# Edits to a three-helix face against a DUF4065 domain protein

## The surface and the starting design

The surface covered by the binder is a largely aromatic stretch of the target, a DUF4065 domain-containing protein from an unclassified *Candidatus* Phytoplasma. Tyrosines and tryptophans supply much of it, with acidic residues along its edges. The binder is a 93-residue minibinder. Everything reported here, structures and outcomes alike, was computed; nothing was measured in an assay.

Target sequence: MTQNKINIFDVANYLIEKIPSITNMKLQKLIYYAHAYHLVKQKEKLVDNTLQAWIYGPVFPELYQTFCKYSYLPLKSTEKGDFHQLTEIQKASLDQIIQRYGHLDSGDLSEQTHNEDPWLDAYNMSHDWEQNVITDQALVKFFRKVFR

Starting design sequence: MSERERRREIEERIEDFSRKIREKKKRGELSSEDVEEFLKLYKELLREHGGSLLERIYLHWAADYFFEIFSKHRILSAEEKREFRELMEELIR

The two are predicted to dock like this:
């Protein structure tokens, strides 16, 4: 059985292509939801990067650092990824999240994540932000009823 | 002040400001005065707590959140955009 290569920057570039106005803040949250969706629907990881609970929602720190140079402005694609490497199943998960949440702005998404157990439980673990990790298990536990 | 106490203070001040902005956003009352207040708060927090890379990144994340909101509500002046850019460049250095 062959595993597909996982690259968060392939995923990021797909979302930037589909949502030209996307900011770093919104990118974090859409990939978060897409990863949760893929875990529930396909029982496979969409991304394999550390996910932490920060004050305004879930963040992949490695992804954030790559795009932080754009600050609050719309992103451009990164050389670190190529969305043509994504499988049709991976794209289908991303398309579902775009359809469901792509119209929401970063503030709406922040508020939504604040009302969901995976972020809430991790954020309240400590004031040591590096330790406030959101696990795949926490995502599946909460999102299997959301992404039936 | 310990690292935990510094992080708690950063969180409390940012959360207090967040509550104020959320209420003003709901009432349609966001203004350039809110931008000025945030920049003052942000500079104070960087001066008091910006010694660690993690604290600087956390403050950068918070600033991006607020400036995205301010930009969407069209209350950022060109001067404020430039000032913020200069502050962010210092932070990344």
């Amino acid at each position: 059985m062959t595993q597909n290569k996982i690259n968060i920057f392939d995923v990021a570039n797909y979302l930037i292509e589909k949502i030209p106005s996307i900011t770093n803040m919104k990118l974090q949250k859409l990939i978060y939801y897409a990863h949760a969706y893929h875990l529930v629907k396909q029982k496979e990881k969409l991304v394999d990067n550390t996910l932490q609970a920060w004050i305004y929602g879930p963040v992949f720190p490695e992804l954030y650092q790559t795009f932080c140079k754009y600050s609050y402005l719309p992103l451009k694609s990164t050389e670190k990824g190529d969305f043509h490497q994504l499988t049709e199943i991976q794209k289908a998960s991303l398309d579902q999240i775009i359809q469901r949440y792509g119209h929401l702005d970063s503030g709406d998404l922040s508020e939504q994540t604040h009302n969901e157990d995976p972020w809430l439980d991790a954020y309240n673990m400590s004031h040591d932000w590096e330790q406030n990790v959101i696990t795949d298990q926490a995502l599946v536990k909460f999102f299997r009823k959301v992404f039936r | 002040m310990s690292e935990r106490e510094r992080r708690r203070e950063i969180e409390e001040r940012i959360e207090d400001f967040s509550r104020k902005i959320r209420e003003k956003k709901k009432r349609g009352e966001l203004s350039s005065e809110d931008v000025e207040e945030f920049l003052k708060l942000y500079k104070e927090l960087l001066r008091e707590h910006g010694g660690s890379l993690l604290e600087r990144i956390y403050l950068h994340w918070a600033a991006d959140y607020f400036f995205e909101i301010f930009s969407k509500h069209r209350i950022l002046s060109a001067e404020e955009k430039r000032e913020f850019r200069e502050l962010m460049e210092e932070l990344i250095r």

Two binder helices did most of the work in the starting model. On helix 1, Arg7 formed a salt bridge with the target's Asp128, and Ser18 hydrogen-bonded to its Tyr56. On helix 3, Trp61 lay among the target's Met25, Trp54, Tyr56, Val59 and Tyr64, while Phe67 met Tyr72. Helix 4 added Phe84, also against Tyr72. Each design below was compared with the working design, meaning the best so far.

## L54S

This edit shortened Leu54, on helix 3, to serine. Set against the working design, L54S was predicted to be better, and it was carried forward. Leucine had rested on the target's Trp129 and Glu130; serine hydrogen-bonded to both. A small polar side chain probably suited this partly charged spot better than a greasy one.

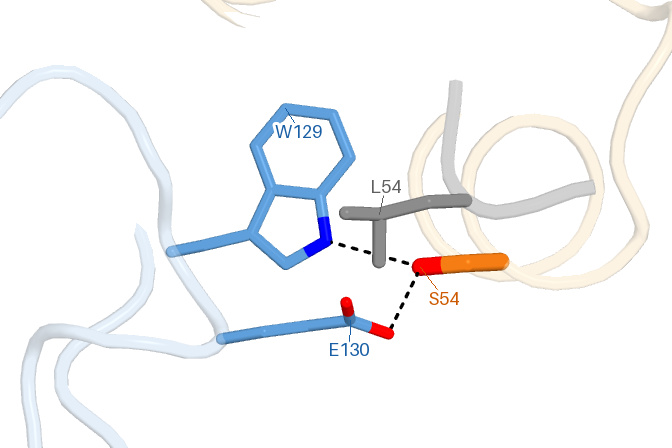
Close-up of L54S with the target's Trp129 and Glu130; the old side chain is gray, the new one orange and the target's residues blue. The close-ups each come from a single predicted structure, whose polar contacts are dashed; the discussion ignores those that don't recur across predictions.

## F67I

Here Phe67, on helix 3, became isoleucine. The F67I variant was predicted to bind the target about as well as the working design, which stayed unchanged. Both side chains lay against the target's Tyr72, so a hydrophobic contact there probably did not require an aromatic ring.

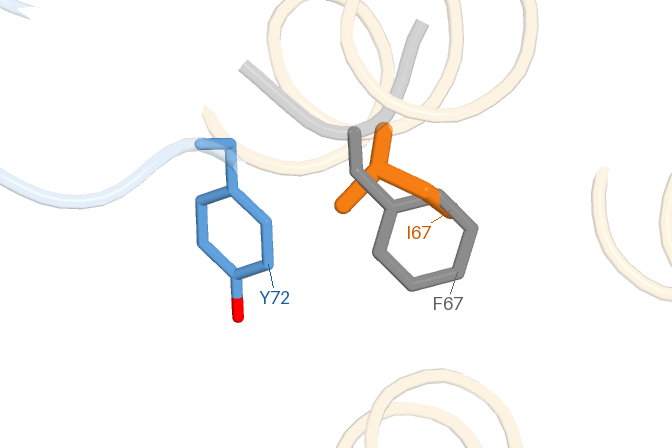
Close-up of F67I with the target's Tyr72.

## R7Y + E11L

Two helix 1 residues changed together: Arg7 to tyrosine and Glu11 to leucine. The binder with R7Y + E11L was a weaker predicted hit than the working design, and was dropped. Arg7 had held salt bridges to the target's Asp128 and Glu130; Tyr7 touched His127, Asp128 and Trp129 without any charge pairing. Leu11 moved from Trp129 to Ile55. Losing a positive charge beside two acids is a plausible cause, though the pair leaves the shares unresolved.

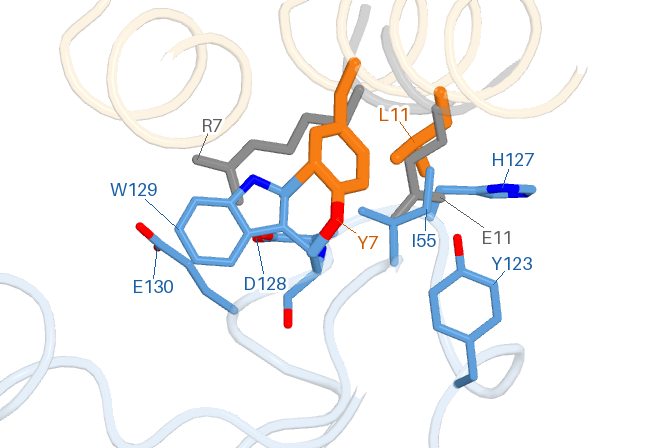
Close-up of R7Y + E11L with the target's Ile55, Tyr123, His127, Asp128, Trp129 and Glu130.

## S18L + K72Y

Ser18, on helix 1, became leucine, and Lys72, on helix 3, became tyrosine. Against the working design, S18L + K72Y was predicted to be worse, and it was not kept. Leu18 still touched the target's Tyr56 but could not hydrogen-bond to it as serine had. Tyr72 of the binder still met the target's Asp105, without lysine's salt bridge. Both edits gave up a polar interaction, which may explain the result, but neither can be blamed alone.

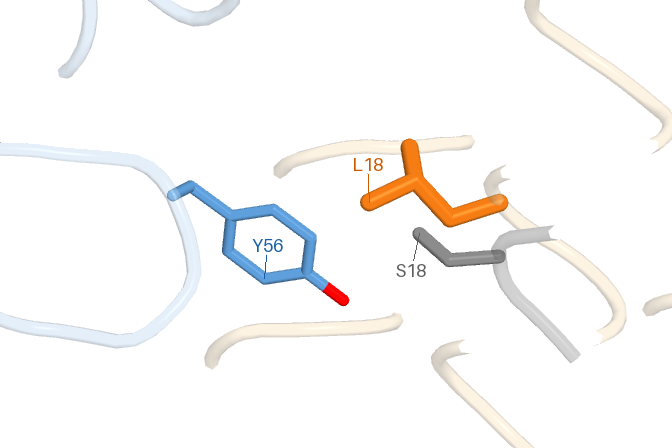
Close-up of S18L with the target's Tyr56.

## A62P + Y65M + F84L

This design changed Ala62 to proline and Tyr65 to methionine on helix 3, and Phe84 to leucine on helix 4. It was predicted to bind the target about as well as the working design, which was retained. Pro62 gained contact with the target's Ile55 and Tyr56, and Met65 kept Met25 and Tyr56 while adding Ser106. Leu84, being smaller, lost Phe84's contact with Tyr72. Gains and losses may have offset each other.

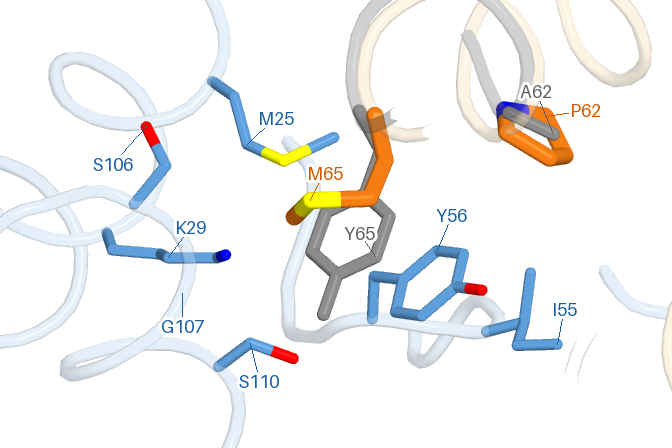
Close-up of Y65M and A62P with the target's Met25, Lys29, Ile55, Tyr56, Ser106, Gly107 and Ser110.

## S18R

Ser18 was edited again, this time alone, to arginine. The binder with S18R was a weaker predicted hit than the working design, so serine stayed. Arg18 remained against the target's Tyr56 but lost the hydrogen bond, and Ser54's bonds to Trp129 and Glu130 disappeared as well. A long, charged side chain probably fitted poorly where a small hydroxyl had sufficed.

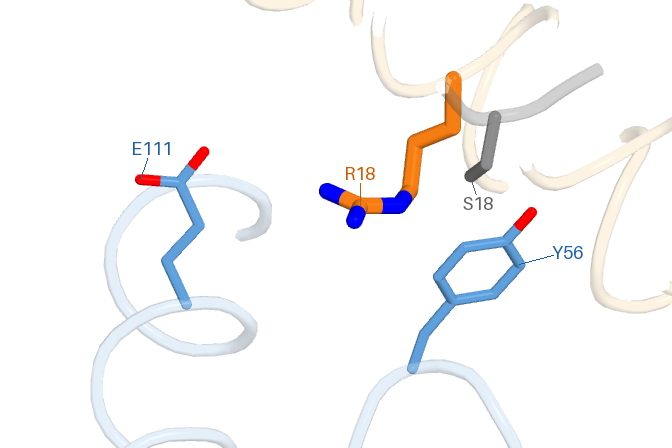
Close-up of S18R with the target's Tyr56 and Glu111.

## R8E

Arg8, one turn from the start of the helix 1 contacts, was reversed in charge to glutamate. Compared with the working design, R8E was predicted to be equivalent, and it was not carried forward. Both side chains rested on the target's His127, which suggests that this contact depended little on the sign of the charge.

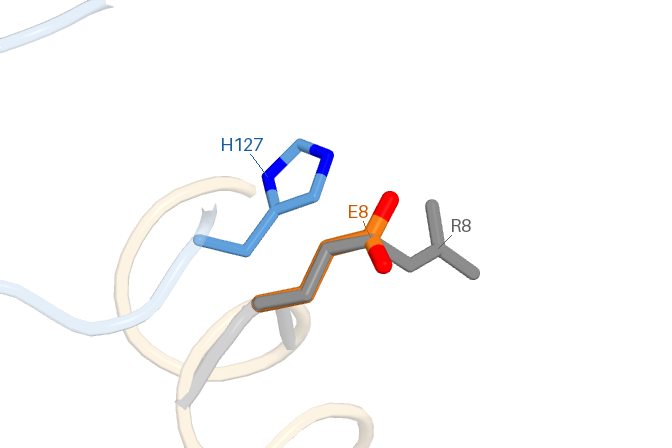
Close-up of R8E with the target's His127.

## F66Y + K81S

Phe66, on helix 3, became tyrosine, and Lys81, on helix 4, became serine. The F66Y + K81S variant was predicted to bind about as well as the working design, which stood. Tyr66 kept its contact with the target's Tyr56 and added a hydrogen bond; Ser81 formed one with Tyr72, where lysine had made only marginal contact. The contacts do not show why these additions brought no predicted gain.

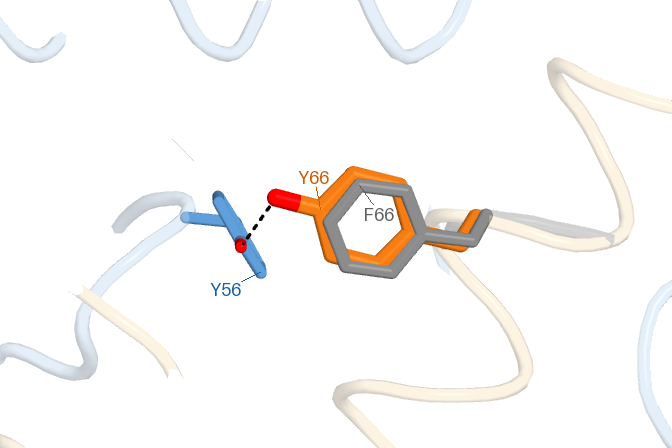
Close-up of F66Y with the target's Tyr56.

## E15M + A62K

Glu15, on helix 1, became methionine, and Ala62, on helix 3, became lysine. The binder with E15M + A62K was a far weaker predicted hit than the working design, and was discarded. Met15 reached the target's Ile55, Tyr123 and Met125, more than glutamate had touched, while Lys62 only grazed Ile55 and Tyr56. Arg7 also lost its salt bridge with Glu130. That loss may have contributed, but the contacts do not account for so large a drop.

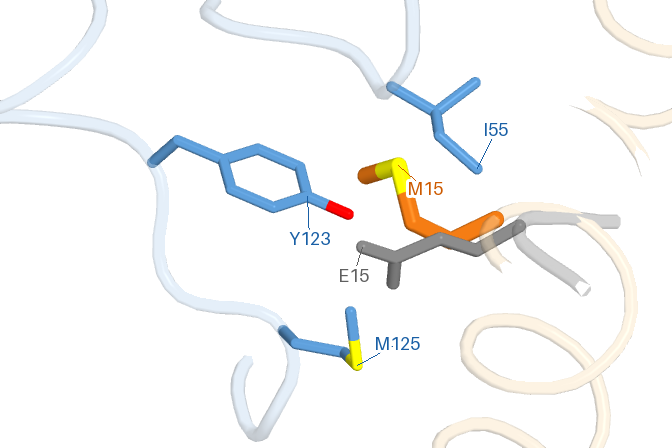
Close-up of E15M with the target's Ile55, Tyr123 and Met125.

## W61Y + D64S

Both edits fell on helix 3: Trp61 to tyrosine and Asp64 to serine. Against the working design, W61Y + D64S was predicted to be equivalent, so neither was adopted. Tyr61 kept all of tryptophan's neighbors, and its side chain hydrogen-bonded to the backbone of the target's Tyr56 and Gly57. Ser64 kept the hydrogen bond to Tyr64 but lost the one to Ser71. The new bonds may have been balanced by what the smaller side chains gave up.

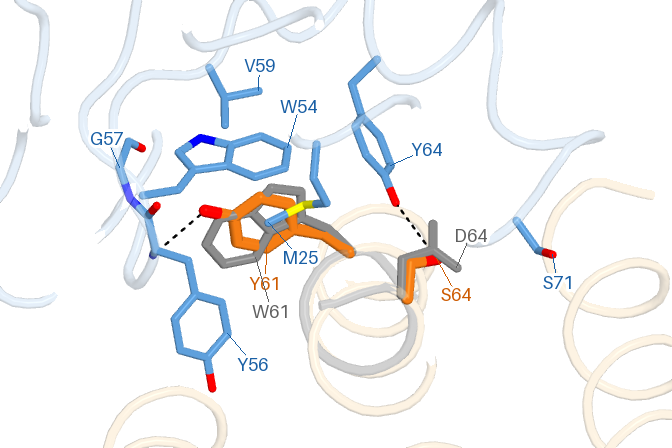
Close-up of W61Y + D64S with the target's Met25, Trp54, Tyr56, Gly57, Val59, Tyr64 and Ser71.

## R7L

Arg7 changed alone, to leucine. The R7L variant was predicted to bind the target less avidly than the working design, and arginine was kept. Leu7 merely brushed the target's His127, and the salt bridges to Asp128 and Glu130 were gone. Leucine carries no charge to pair with those acids, the likeliest reason for the decline.

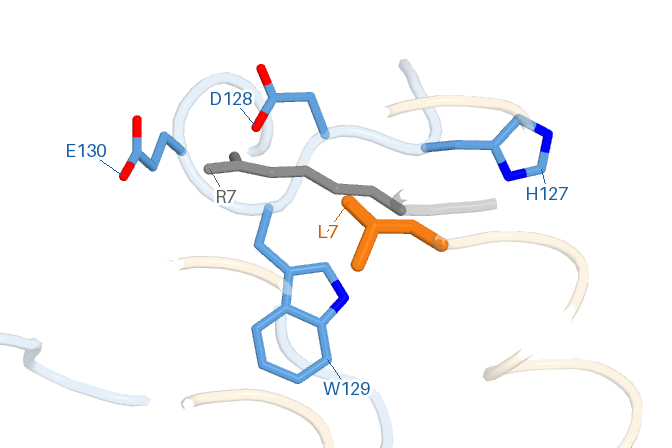
Close-up of R7L with the target's His127, Asp128, Trp129 and Glu130.

## R7L + W61S + F84I

R7L returned with Trp61 cut to serine and Phe84 changed to isoleucine. The binder with R7L + W61S + F84I was a far weaker predicted hit than the working design, and was rejected. Ser61 retained only Trp54 of the target residues tryptophan had packed against, though its backbone hydrogen-bonded to Tyr64. Ile84 hardly met Tyr72, and Arg7's salt bridges were again missing. Lost aromatic bulk and lost charge both plausibly contributed, in unknown proportion.

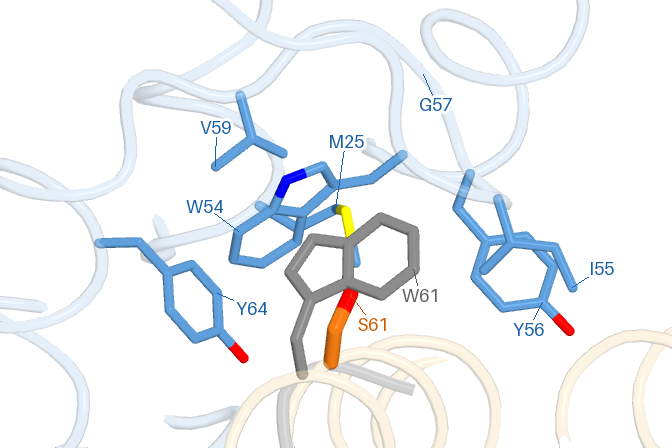
Close-up of W61S with the target's Met25, Trp54, Ile55, Tyr56, Gly57, Val59 and Tyr64.

## I92D

Ile92, near the end of helix 4, became aspartate. Set beside the working design, I92D was predicted to be equivalent, and isoleucine remained. Isoleucine had rested on the target's Lys69; Asp92 made only slight contact with Cys68 and Lys69, and no salt bridge. The original contact was probably too peripheral to matter much.

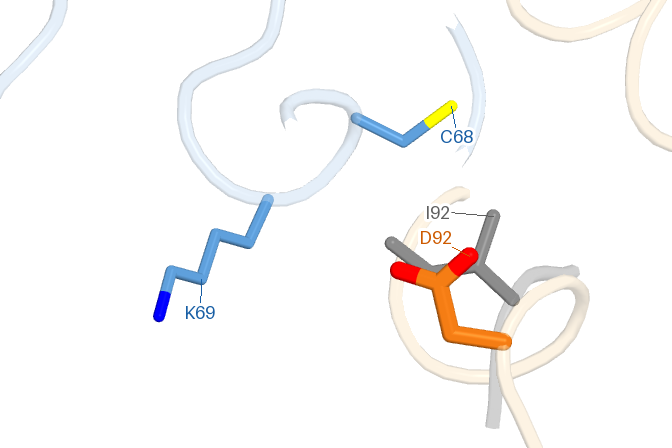
Close-up of I92D with the target's Cys68 and Lys69.

## W61Y + F67M

Tyrosine came back at position 61, now paired with Phe67 to methionine. The W61Y + F67M variant was predicted to bind the target more avidly than the working design, and replaced it. Tyr61 kept most of tryptophan's contacts and again hydrogen-bonded to the backbone of Tyr56 and Gly57, while Met67 stayed against Tyr72. An aromatic ring that also offers a hydroxyl seems well suited to position 61, but the gain belongs to the pair.

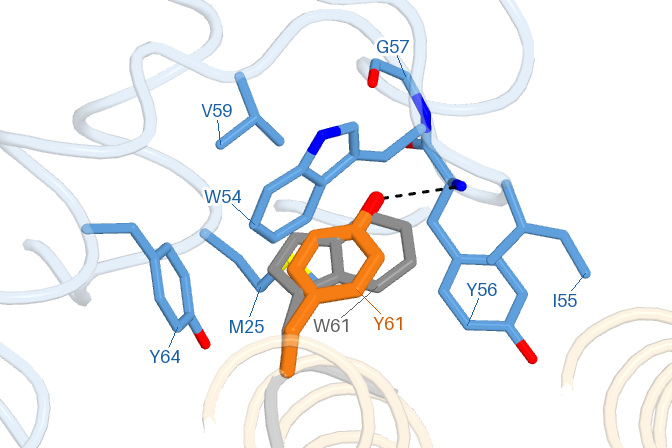
Close-up of W61Y with the target's Met25, Trp54, Ile55, Tyr56, Gly57, Val59 and Tyr64.

## S18P + S54E

Ser18 became proline and Ser54 became glutamate. The binder with S18P + S54E was a weaker predicted hit than the working design, and was set aside. Pro18 touched Tyr56 without serine's hydrogen bond, and Glu54 made no lasting contact with the target. Arg7 lost both its salt bridges. A negative charge near the target's Glu130 would be expected to repel, though proline's share cannot be separated.

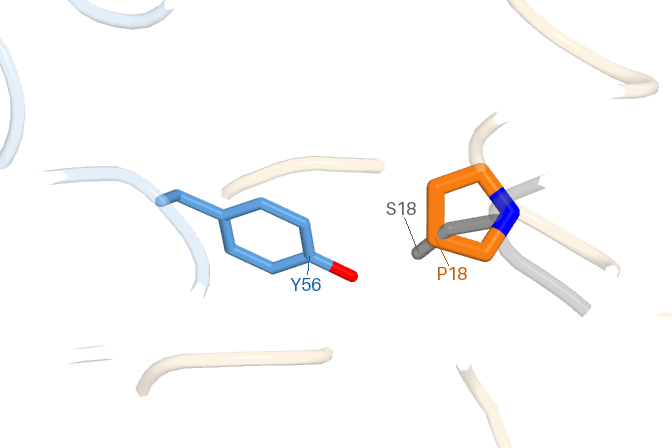
Close-up of S18P with the target's Tyr56.

## A62I + D64A + K81R

Ala62 became isoleucine and Asp64 alanine on helix 3, and Lys81 became arginine on helix 4. Against the working design, A62I + D64A + K81R was predicted to be better, and all three edits were carried forward. Ala64 gave up aspartate's hydrogen bonds to Tyr64, Ser71 and the backbone of Tyr72, and settled against Met25. Ile62 and Arg81 still made only slight contact, with Tyr56 and Tyr72 respectively. Elsewhere, Lys26 gained a salt bridge with Glu111. The contacts do not settle which change helped.

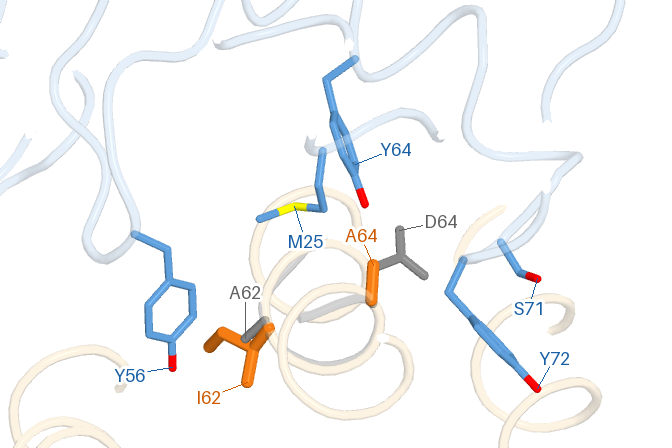
Close-up of D64A and A62I with the target's Met25, Tyr56, Tyr64, Ser71 and Tyr72.

## I57L + M88Y

Ile57, on helix 3, became leucine, and Met88, on helix 4, became tyrosine. The I57L + M88Y variant was predicted to bind less avidly than the working design, which stood. Leu57 lost Trp54 and only skimmed Tyr64, Gln65 and Cys68. Tyr88 gained hydrogen bonds to the backbone of Cys68 and Lys69. Poorer packing by leucine may have outweighed those bonds, but the edits were not separated.

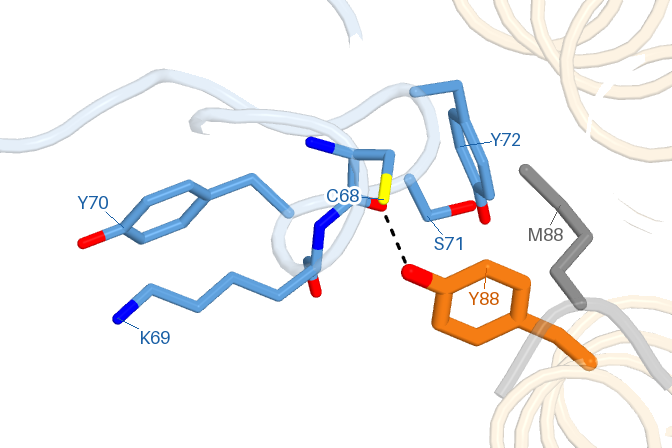
Close-up of M88Y with the target's Cys68, Lys69, Tyr70, Ser71 and Tyr72.

## The final design

The best design overall was the one carrying L54S, W61Y, F67M, A62I, D64A and K81R. It was predicted to bind far better than the starting design.

Final design sequence: MSERERRREIEERIEDFSRKIREKKKRGELSSEDVEEFLKLYKELLREHGGSLSERIYLHYIAAYFMEIFSKHRILSAEERREFRELMEELIR

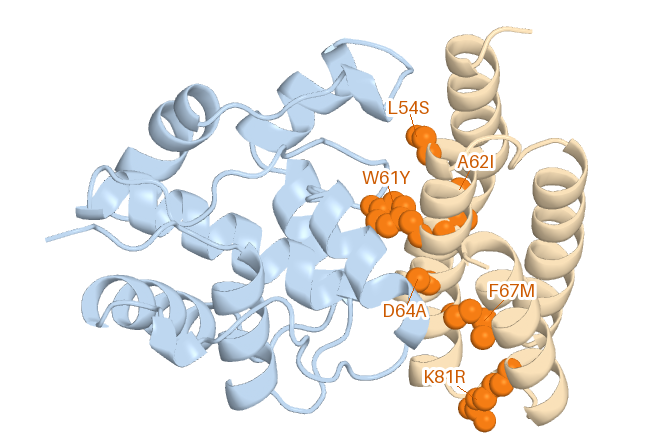
The whole final complex, with the target pale blue, the binder pale orange and the side chains that differ from the start shown as orange spheres.

## What this target wants from a binder

The predictions favored a positive charge at position 7, where arginine can pair with the target's Asp128 and Glu130; leucine alone was worse there, and tyrosine was worse alongside another edit. Position 18 favored a small hydroxyl side chain beside Tyr56: arginine alone lowered the prediction, and leucine and proline did so in company. Position 54 favored serine over leucine at Trp129 and Glu130, while glutamate fared badly in a pair.

At position 61 the predictions favored a large aromatic side chain within the target's cluster around Tyr56. Tyrosine was equivalent or better in combination, whereas serine appeared only in a much weaker triple edit. Position 67 needed a hydrophobic side chain against Tyr72, but tolerated several shapes. Position 57 may prefer isoleucine to leucine, and position 64 did not need its acid in the combinations tried.

Positions 8 and 92 were forgiving. The main things to avoid were losing the charge at position 7 and replacing the serine at position 18. Added contacts were no guarantee either: several designs gained them without any predicted improvement.